# Tuning a nanobody against a PIN-domain protein

A surface that mixes oily side chains, charges and exposed backbone poses a chemical problem: a binder must cover the oily parts without burying a polar group unpartnered. Such a site lay on this target, a Bacteroidota PIN-domain protein predicted to bind nucleic acids. Every structure and outcome below came from a computer model, with nothing measured in a lab.

Target sequence: MNDNVFLDTNILVYSYSFTEKDKQKIARKLIAESNSYISTQVIQELLNTLTKKFGINWDNAKNAARESLQNNSLFVNNEKTIIKACEIAQKYRYSFYDSLIISAAISCNCVMLCSEDLQHGQIIEGKLKIINPFF

Starting nanobody: QVQLVESGGGLVQAGGSLRLSCAASGSIFSEAILGWYRQAPGKQRELVAAINPDGRTLYADSVKGRFTISRDNAKNTVYLQMNSLKPGDTAVYYCNLFLLLRYRILDYWGQGTQVTVSS

Backbone model:
Amino acid sequence: MNDNVFLDTNILVYSYSFTEKDKQKIARKLIAESNSYISTQVIQELLNTLTKKFGINWDNAKNAARESLQNNSLFVNNEKTIIKACEIAQKYRYSFYDSLIISAAISCNCVMLCSEDLQHGQIIEGKLKIINPFF
Amino acid sequence: QVQLVESGGGLVQAGGSLRLSCAASGSIFSEAILGWYRQAPGKQRELVAAINPDGRTLYADSVKGRFTISRDNAKNTVYLQMNSLKPGDTAVYYCNLFLLLRYRILDYWGQGTQVTVSS
């Protein structure tokens, strides 16, 4: 059985990075070799990062989003995910938007959440481990 | 498949030192991320220290400067040197072996060893 893994937004951003080639290789390998999930929030954050931070035009940003949706399973955030995120934020003291990423990962039955920015090794609700894949 | 056996726990006075060891069976040790976690009663298990295959290390803020993780791939053993121990370090310490394989996550845990720091 394939283990489900959830990808935080920065993993997708690195998969398109030409300046961080070692991290790009790791991110692309993770996407290719895992049963990887992303949420609607992750796609929104990817598009914002590509257009606002990197100045990529909307045609190319849309193509990156489409490719990401083809290569990863999508979880659509819903009202249950949002309320669970509040509980996670209260218990673990993450920001709401970080907690919403974690909430989606739990909703996808992921065993691992790949993130550079969250606390490596933290275990959420005894079932989700946060892993920095660049460590 | 992989067995992890911790040793070196015990009772120690505040300010003292202990060295934990964790011996691993199997052939994947050298490729894995090794870690020490701890869990105090009524608290969640937390990462204390990790060491990757290249020897890079990561520490919880609460133990930086006091604890040192190391690995010996020839002996399939990971160590945690704990200095300047405080009563707040009292916990069961668990060894962890983590390896991401193609479509698989290997996440093995030891049985734990008790560390008790008296004031």
């Amino acid at each position: 059985m394939n283990d489900n893994v959830f990808l935080d937004t920065n993993i997708l951003v690195y998969s398109y990075s030409f300046t961080e080639k070692d991290k790009q290789k790791i991110a692309r390998k993770l996407i290719a070799e895992s049963n990887s999930y992303i949420s609607t929030q992750v796609i929104q954050e990817l598009l914002n990062t590509l257009t606002k931070k990197f100045g990529i035009n909307w045609d190319n940003a849309k193509n990156a989003a489409r490719e990401s949706l083809q290569n990863n399973s999508l979880f659509v955030n819903n009202e249950k995910t949002i309320i669970k995120a509040c509980e996670i934020a209260q218990k673990y003291r993450y920001s709401f938007y970080d907690s919403l990423i974690i909430s989606a990962a739990i909703s996808c039955n992921c065993v691992m959440l790949c993130s550079e920015d969250l606390q490596h090794g933290q275990i959420i609700e005894g079932k989700l481990k946060i892993i920095n894949p660049f460590f | 498949q992989v067995q992890l056996v911790e040793s070196g726990g015990g009772l120690v006075q505040a300010g003292g030192s202990l060295r934990l060891s964790c011996a691993a069976s199997g052939s994947i040790f050298s490729e894995a991320i090794l870690g020490w976690y701890r869990q105090a009663p009524g608290k969640q298990r937390e990462l204390v220290a990790a060491i990757n295959p290249d020897g890079r290390t990561l520490y919880a803020d609460s133990v930086k400067g006091r604890f040192t993780i190391s690995r010996d791939n020839a002996k399939n053993t990971v160590y945690l040197q704990m200095n300047s121990l405080k009563p707040g370090d009292t916990a069961v310490y668990y060894c962890n072996l983590f390896l991401l394989l193609r479509y698989r996550i290997l996440d093995y845990w030891g049985q734990g060893t008790q560390v008790t720091v008296s004031s």

Residues are numbered sequentially along each chain, not by an antibody scheme.

At the start, the binder's CDR3 lay across the target's Met112, Lys129 and Ile131 and reached its N-terminus. CDR1 and CDR2 gathered around the target's C-terminal Phe135, while the framework met its Tyr92, His120, Gly121 and Ile123. Each variant was built on the current lead, the best design up to that point, and compared with it.

## 1. N96W and R102D

The model flagged N96W with R102D for a large possible loss of affinity. In CDR3, Asn96 had hydrogen-bonded to the target's Lys129, and Arg102 had rested against its Glu33. The variant gave no reliable pose, so its contacts were unknown. Tryptophan may have been too bulky, or aspartate repelled by the glutamate. Neither mutation was kept.

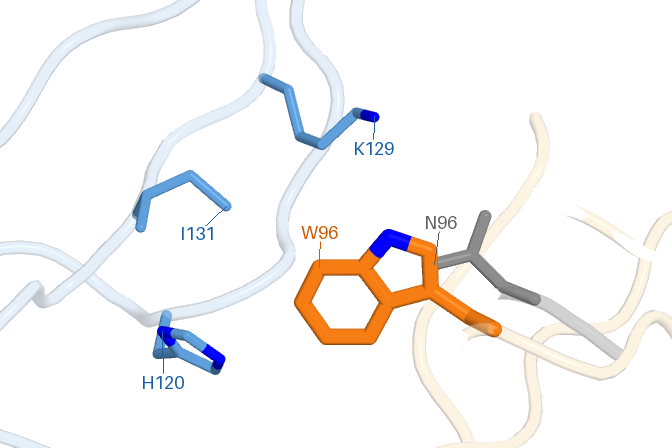
N96W near the target's His120, Lys129 and Ile131, with the old side chain gray, the new one orange and target residues blue. Dashes in these pictures mark polar contacts in a single prediction; a bond that most other predictions lack is treated as absent in the text.

## 2. I51L and F98V

Predictions placed I51L with F98V far below the current lead. CDR2 position 51 only grazed the target's Phe135 with either side chain. In CDR3, Phe98 had spanned the target's Met112, Lys129 and Ile131, whereas the shorter valine reached only Ile131. The binder's Leu100 also lost Met112, although Asp107 picked it up. Poorer cover of this largely hydrophobic patch seemed the likelier cause, and the lead stayed unchanged.

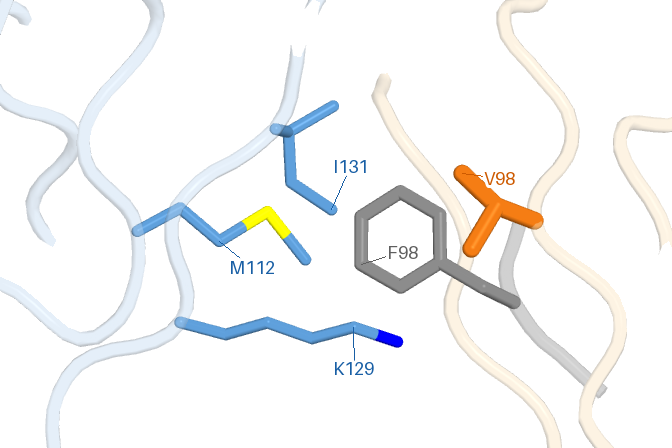
F98V beside the target's Met112, Lys129 and Ile131.

## 3. N96S and I105L

Together, N96S and I105L greatly weakened predicted binding. No dependable pose emerged. Serine may have been too short to preserve Asn96's bond to the target's Lys129. Alternatively, leucine may have fitted poorly where CDR3's Ile105 had nestled against the target's Asp3, Val111 and Met112. Both were dropped.

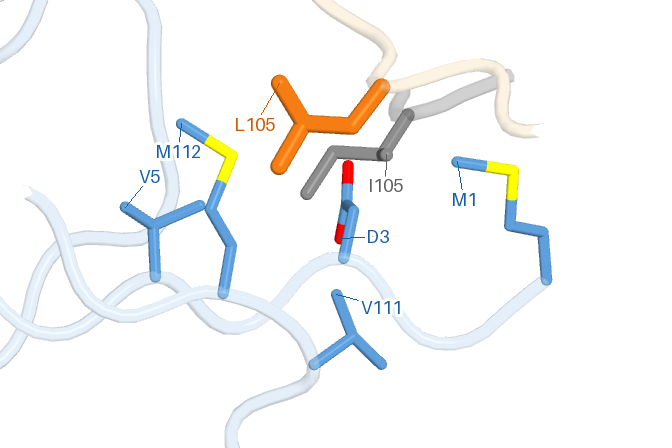
I105L with the target's Asp3, Val5, Val111 and Met112.

## 4. L100Y and R104K

With L100Y and R104K, modelled binding rose. In CDR3, Leu100 had touched only the target's Met112, while tyrosine also reached Leu30 on a helix. Lys104, like the arginine before it, merely brushed the target's N-terminus, and framework Leu47 lost contact with the target's Gly121. An aromatic ring bridging two hydrophobic side chains was the more plausible source of the gain, though it was not tested alone. This variant became the current lead.

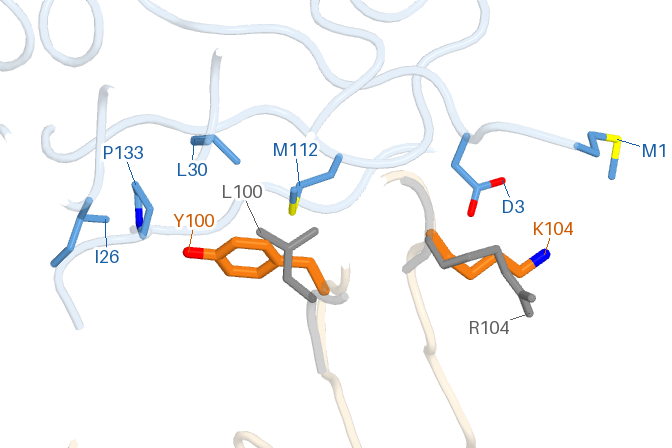
L100Y and R104K with the target's Met1, Asp3, Leu30 and Met112.

## 5. L58Y and R102S

L58Y with R102S drew a flag for a steep predicted fall in affinity. CDR2 position 58 leaned on the target's Phe135 both before and after. Ser102 hydrogen-bonded to the target's Glu33, where arginine had lain against it. Removing a positive charge near that acid may have hurt, but the contacts did not account for so large a drop. The variant was discarded.

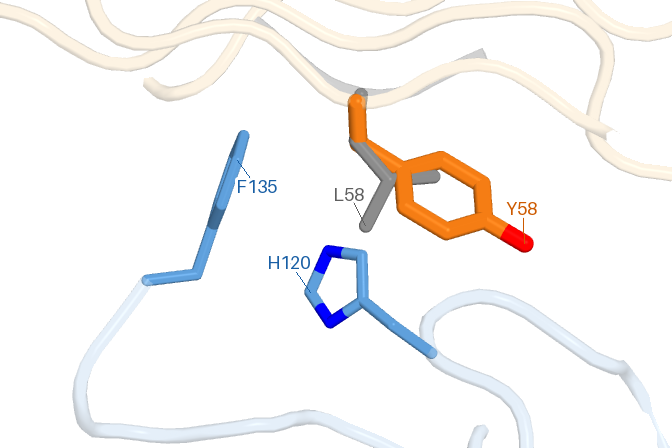
L58Y next to the target's His120 and Phe135.

## 6. L58W and I105A

The model put L58W with I105A about level with the current lead. Trp58 stayed on the target's Phe135. Ala105 kept the backbone hydrogen bond to the target's Asp3 but gave up its packing on Asp3, Val5, Val111 and Met112. Meanwhile, the binder's Tyr100 gained the target's Val5, and Lys104 bonded to the backbone of its Met1. Gains may have offset losses, or the backbone bond may have mattered more than the side chain. The lead was retained.

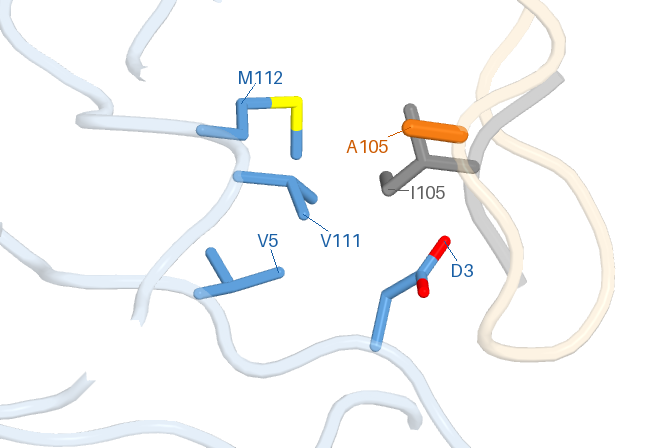
I105A among the target's Asp3, Val5, Val111 and Met112.

## 7. T57L and K104N

T57L and K104N weakened binding in the prediction. CDR2 position 57 hardly met the target's Phe135 as threonine or leucine, and position 104 remained on the fringe of the target's N-terminus. These faint contacts did not explain the decline, and neither mutation went forward.

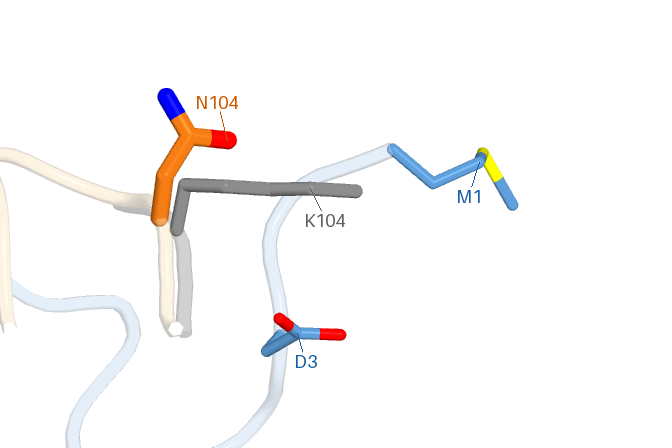
K104N near the target's Met1 and Asp3.

## 8. I33F and D107L

When I33F and D107L were tried, computed binding dropped sharply. CDR1's Ile33 had sat against the target's Phe135, and CDR3's Asp107 had formed a salt bridge with its Lys129. The model could not place the variant with confidence. Leucine cannot pair with a charge, making the salt bridge a natural suspect, although phenylalanine might also have crowded its site. The lead stood.

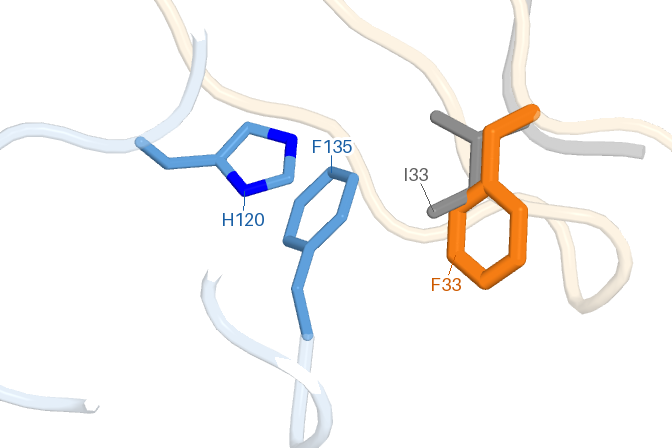
I33F beside the target's His120 and Phe135.

## 9. I33E and P53S

I33E with P53S was flagged for a predicted gain in affinity. The binder's new Glu33 kept the contact with the target's Phe135 and added packing and a hydrogen bond to its His120. Glutamate plausibly suited this spot because its carbon stem could lie against a ring while its tip paired with histidine. CDR2 position 53 made no lasting contact in either form, though an effect on loop shape remained possible. Both mutations entered the current lead.

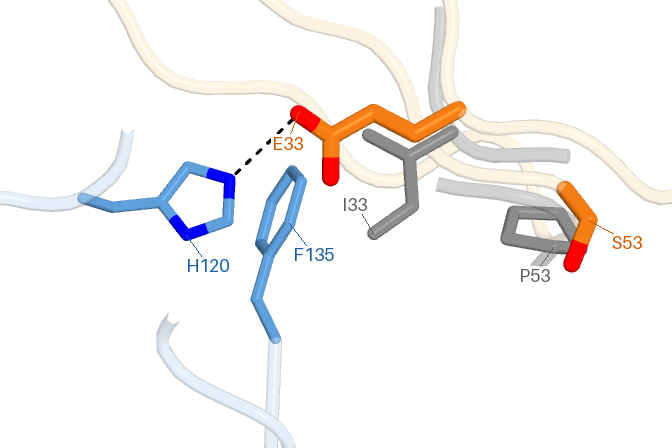
I33E and P53S, shown with the target's His120 and Phe135.

## 10. L58H and N96L

Modelling ranked L58H with N96L far beneath the current lead. His58 kept the target's Phe135 but lost its His120. Leu96, whose side chain cannot hydrogen-bond, only skimmed the target's Lys129. The binder's Phe98 also left the target's Met112, and Arg102 lost a salt bridge to the target's Glu33. All three replacements of Asn96 had now accompanied large losses, suggesting that it helped seat CDR3, although none was made alone. The pair was set aside.

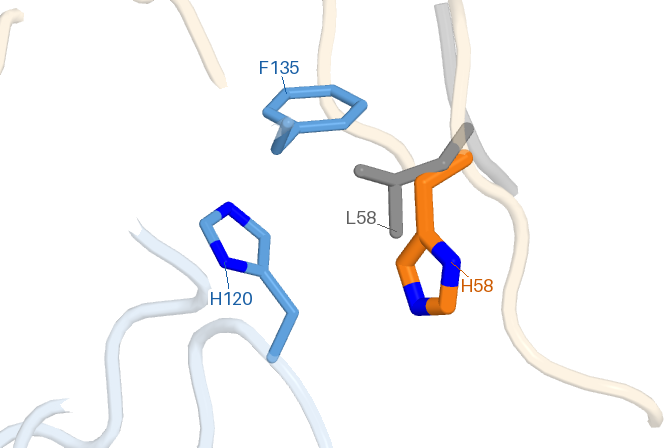
L58H with the target's His120 and Phe135.

## 11. E31I and I105V

E31I and I105V left predicted binding essentially as it was. CDR1 position 31 had no consistent partner before or after. Val105, branched like isoleucine but one carbon smaller, preserved the backbone bond to the target's Asp3 and the packing on Asp3, Val111 and Met112. That extra carbon appeared dispensable, but the lead did not change.

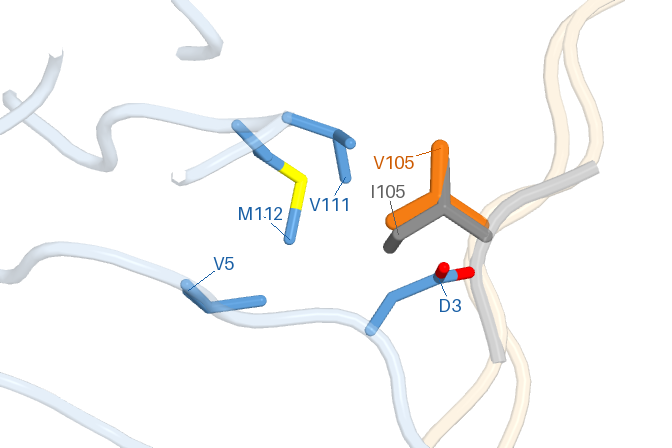
I105V against the target's Asp3, Val5, Val111 and Met112.

## 12. N52D and L58R

With N52D and L58R in CDR2, binding fell steeply, according to the model. Asn52 had hydrogen-bonded to the backbone of the target's Phe135, whereas aspartate only packed there. Arg58 still met the target's His120 and Phe135, but the binder's Glu33 slipped off Phe135. Aspartate lacks asparagine's side-chain hydrogen-bond donor and may have been repelled by the target's terminal carboxylate, though arginine could have contributed too. Neither was adopted.

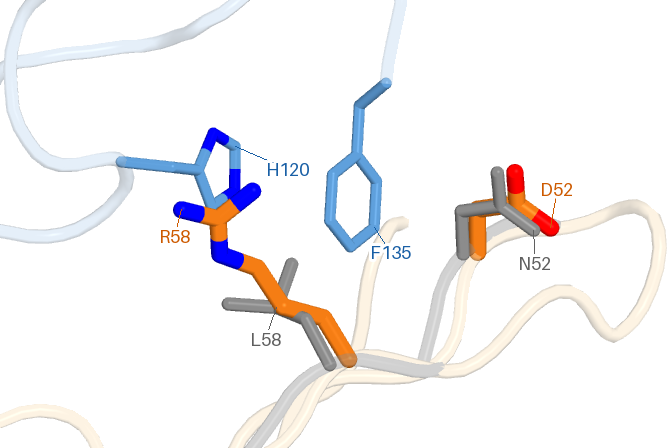
N52D and L58R around the target's His120 and Phe135.

## 13. K104H and I105V

The prediction for K104H with I105V flagged little or no change in affinity. His104 only brushed the target's Met1, Asn2 and Asp3, so this exposed position apparently did not need lysine. Val105 again reproduced isoleucine's contacts, and the binder's Tyr100 gained the target's Val5. The lead remained in place.

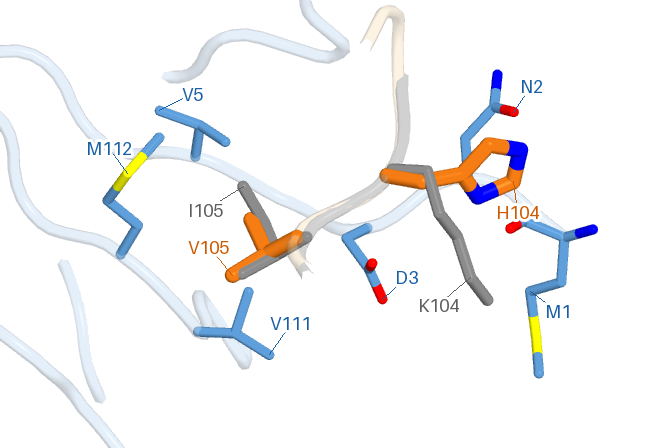
K104H and I105V with the target's Met1, Asn2, Asp3, Val111 and Met112.

## 14. Y103G and I105V

The model placed Y103G with I105V above the current lead. CDR3's Tyr103 had touched the target's Asn2 and the stretch from Ala32 to Asn35. Glycine kept only the backbone bond to the target's Asp3, and Arg102 let go of the target's Glu33. Val105 held its own backbone bond to Asp3 and its packing on Val111 and Met112. The binder's Tyr100 gained the target's Val5, and Lys104 bonded to the backbone of its Met1.

Because I105V had appeared in two neutral variants, glycine was the likelier contributor. Its flexibility may have let the loop settle along the target's N-terminus, even with fewer contacts. This variant became the current lead.

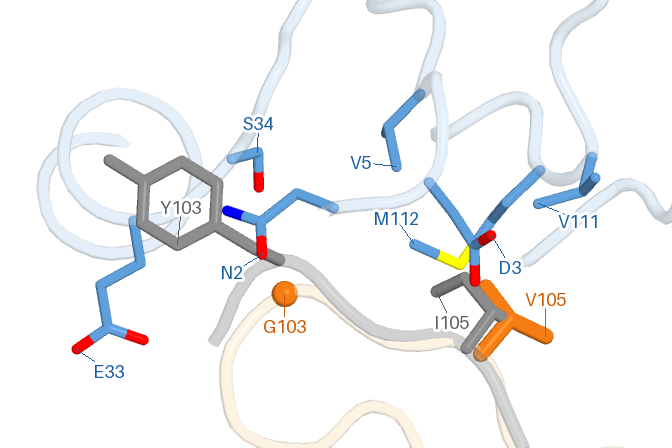
Y103G and I105V with the target's Asn2, Asp3, Glu33, Ser34, Val111 and Met112.

## 15. F98M and G103Y

F98M and G103Y markedly weakened modelled binding. Tyr103 recovered its former contacts, and Arg102 regained a salt bridge to the target's Glu33. Met98 still touched the target's Lys129 and Ile131 but, like valine earlier, missed Met112. Losing the aromatic ring probably hurt, and restoring tyrosine may have added to the cost. Both mutations were rejected.

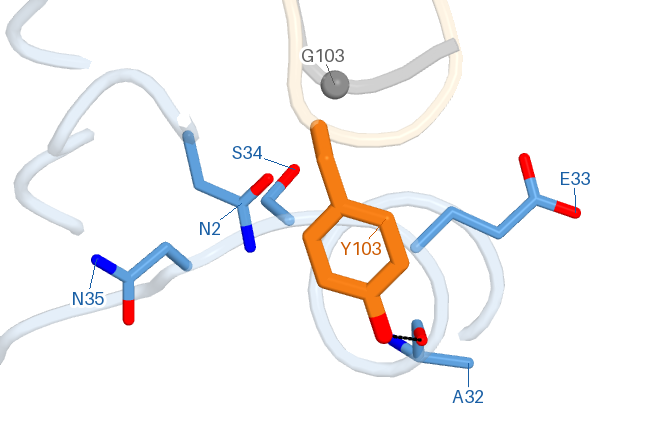
G103Y near the target's Asn2, Ala32, Glu33, Ser34 and Asn35.

## What the predictions favored

The best design was variant 14, which carried I33E, P53S, L100Y, Y103G, R104K and I105V. It had a confidently modelled interface and was predicted to bind far better than the starting nanobody.

Final sequence: QVQLVESGGGLVQAGGSLRLSCAASGSIFSEAELGWYRQAPGKQRELVAAINSDGRTLYADSVKGRFTISRDNAKNTVYLQMNSLKPGDTAVYYCNLFLYLRGKVLDYWGQGTQVTVSS

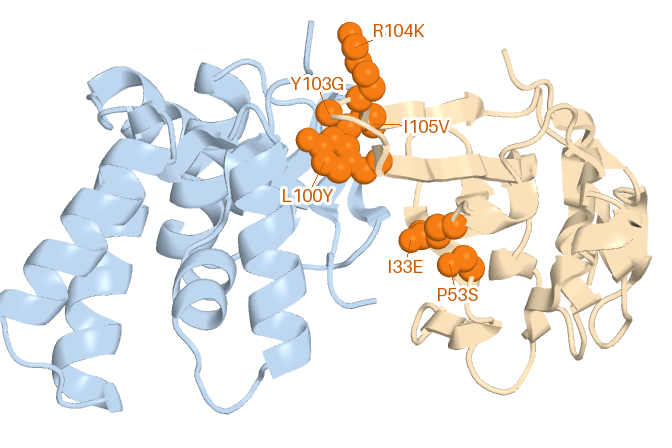
The final complex, with the target pale blue, the binder pale orange and the side chains that differ from the start as orange spheres.

With mutations always paired, individual preferences remained inferences. In CDR3, the predictions favored aromatic cover around the target's Met112: Phe98 reached across to Ile131, and Tyr100 extended to Val5 and Leu30 while hydrogen-bonding to Ser34. They also favored polar partners for the target's Lys129, supplied by Asn96 and Asp107. Flexible Gly103 and compact Val105 held the target's Asp3 through their backbones.

Around the target's His120 and Phe135, the model preferred a hydrogen-bond acceptor at binder position 33, a neutral amide at 52 and a nonpolar side chain at 58. Framework Tyr37, Gln44, Leu47 and Trp109 completed the interface but were never varied.

The predictions argued against removing the ring at binder position 98, depriving the target's Lys129 of either partner, or placing acids at binder positions 52 and 102. They also cautioned against adding contacts for their own sake, since the favored loop touched less of the target at position 103.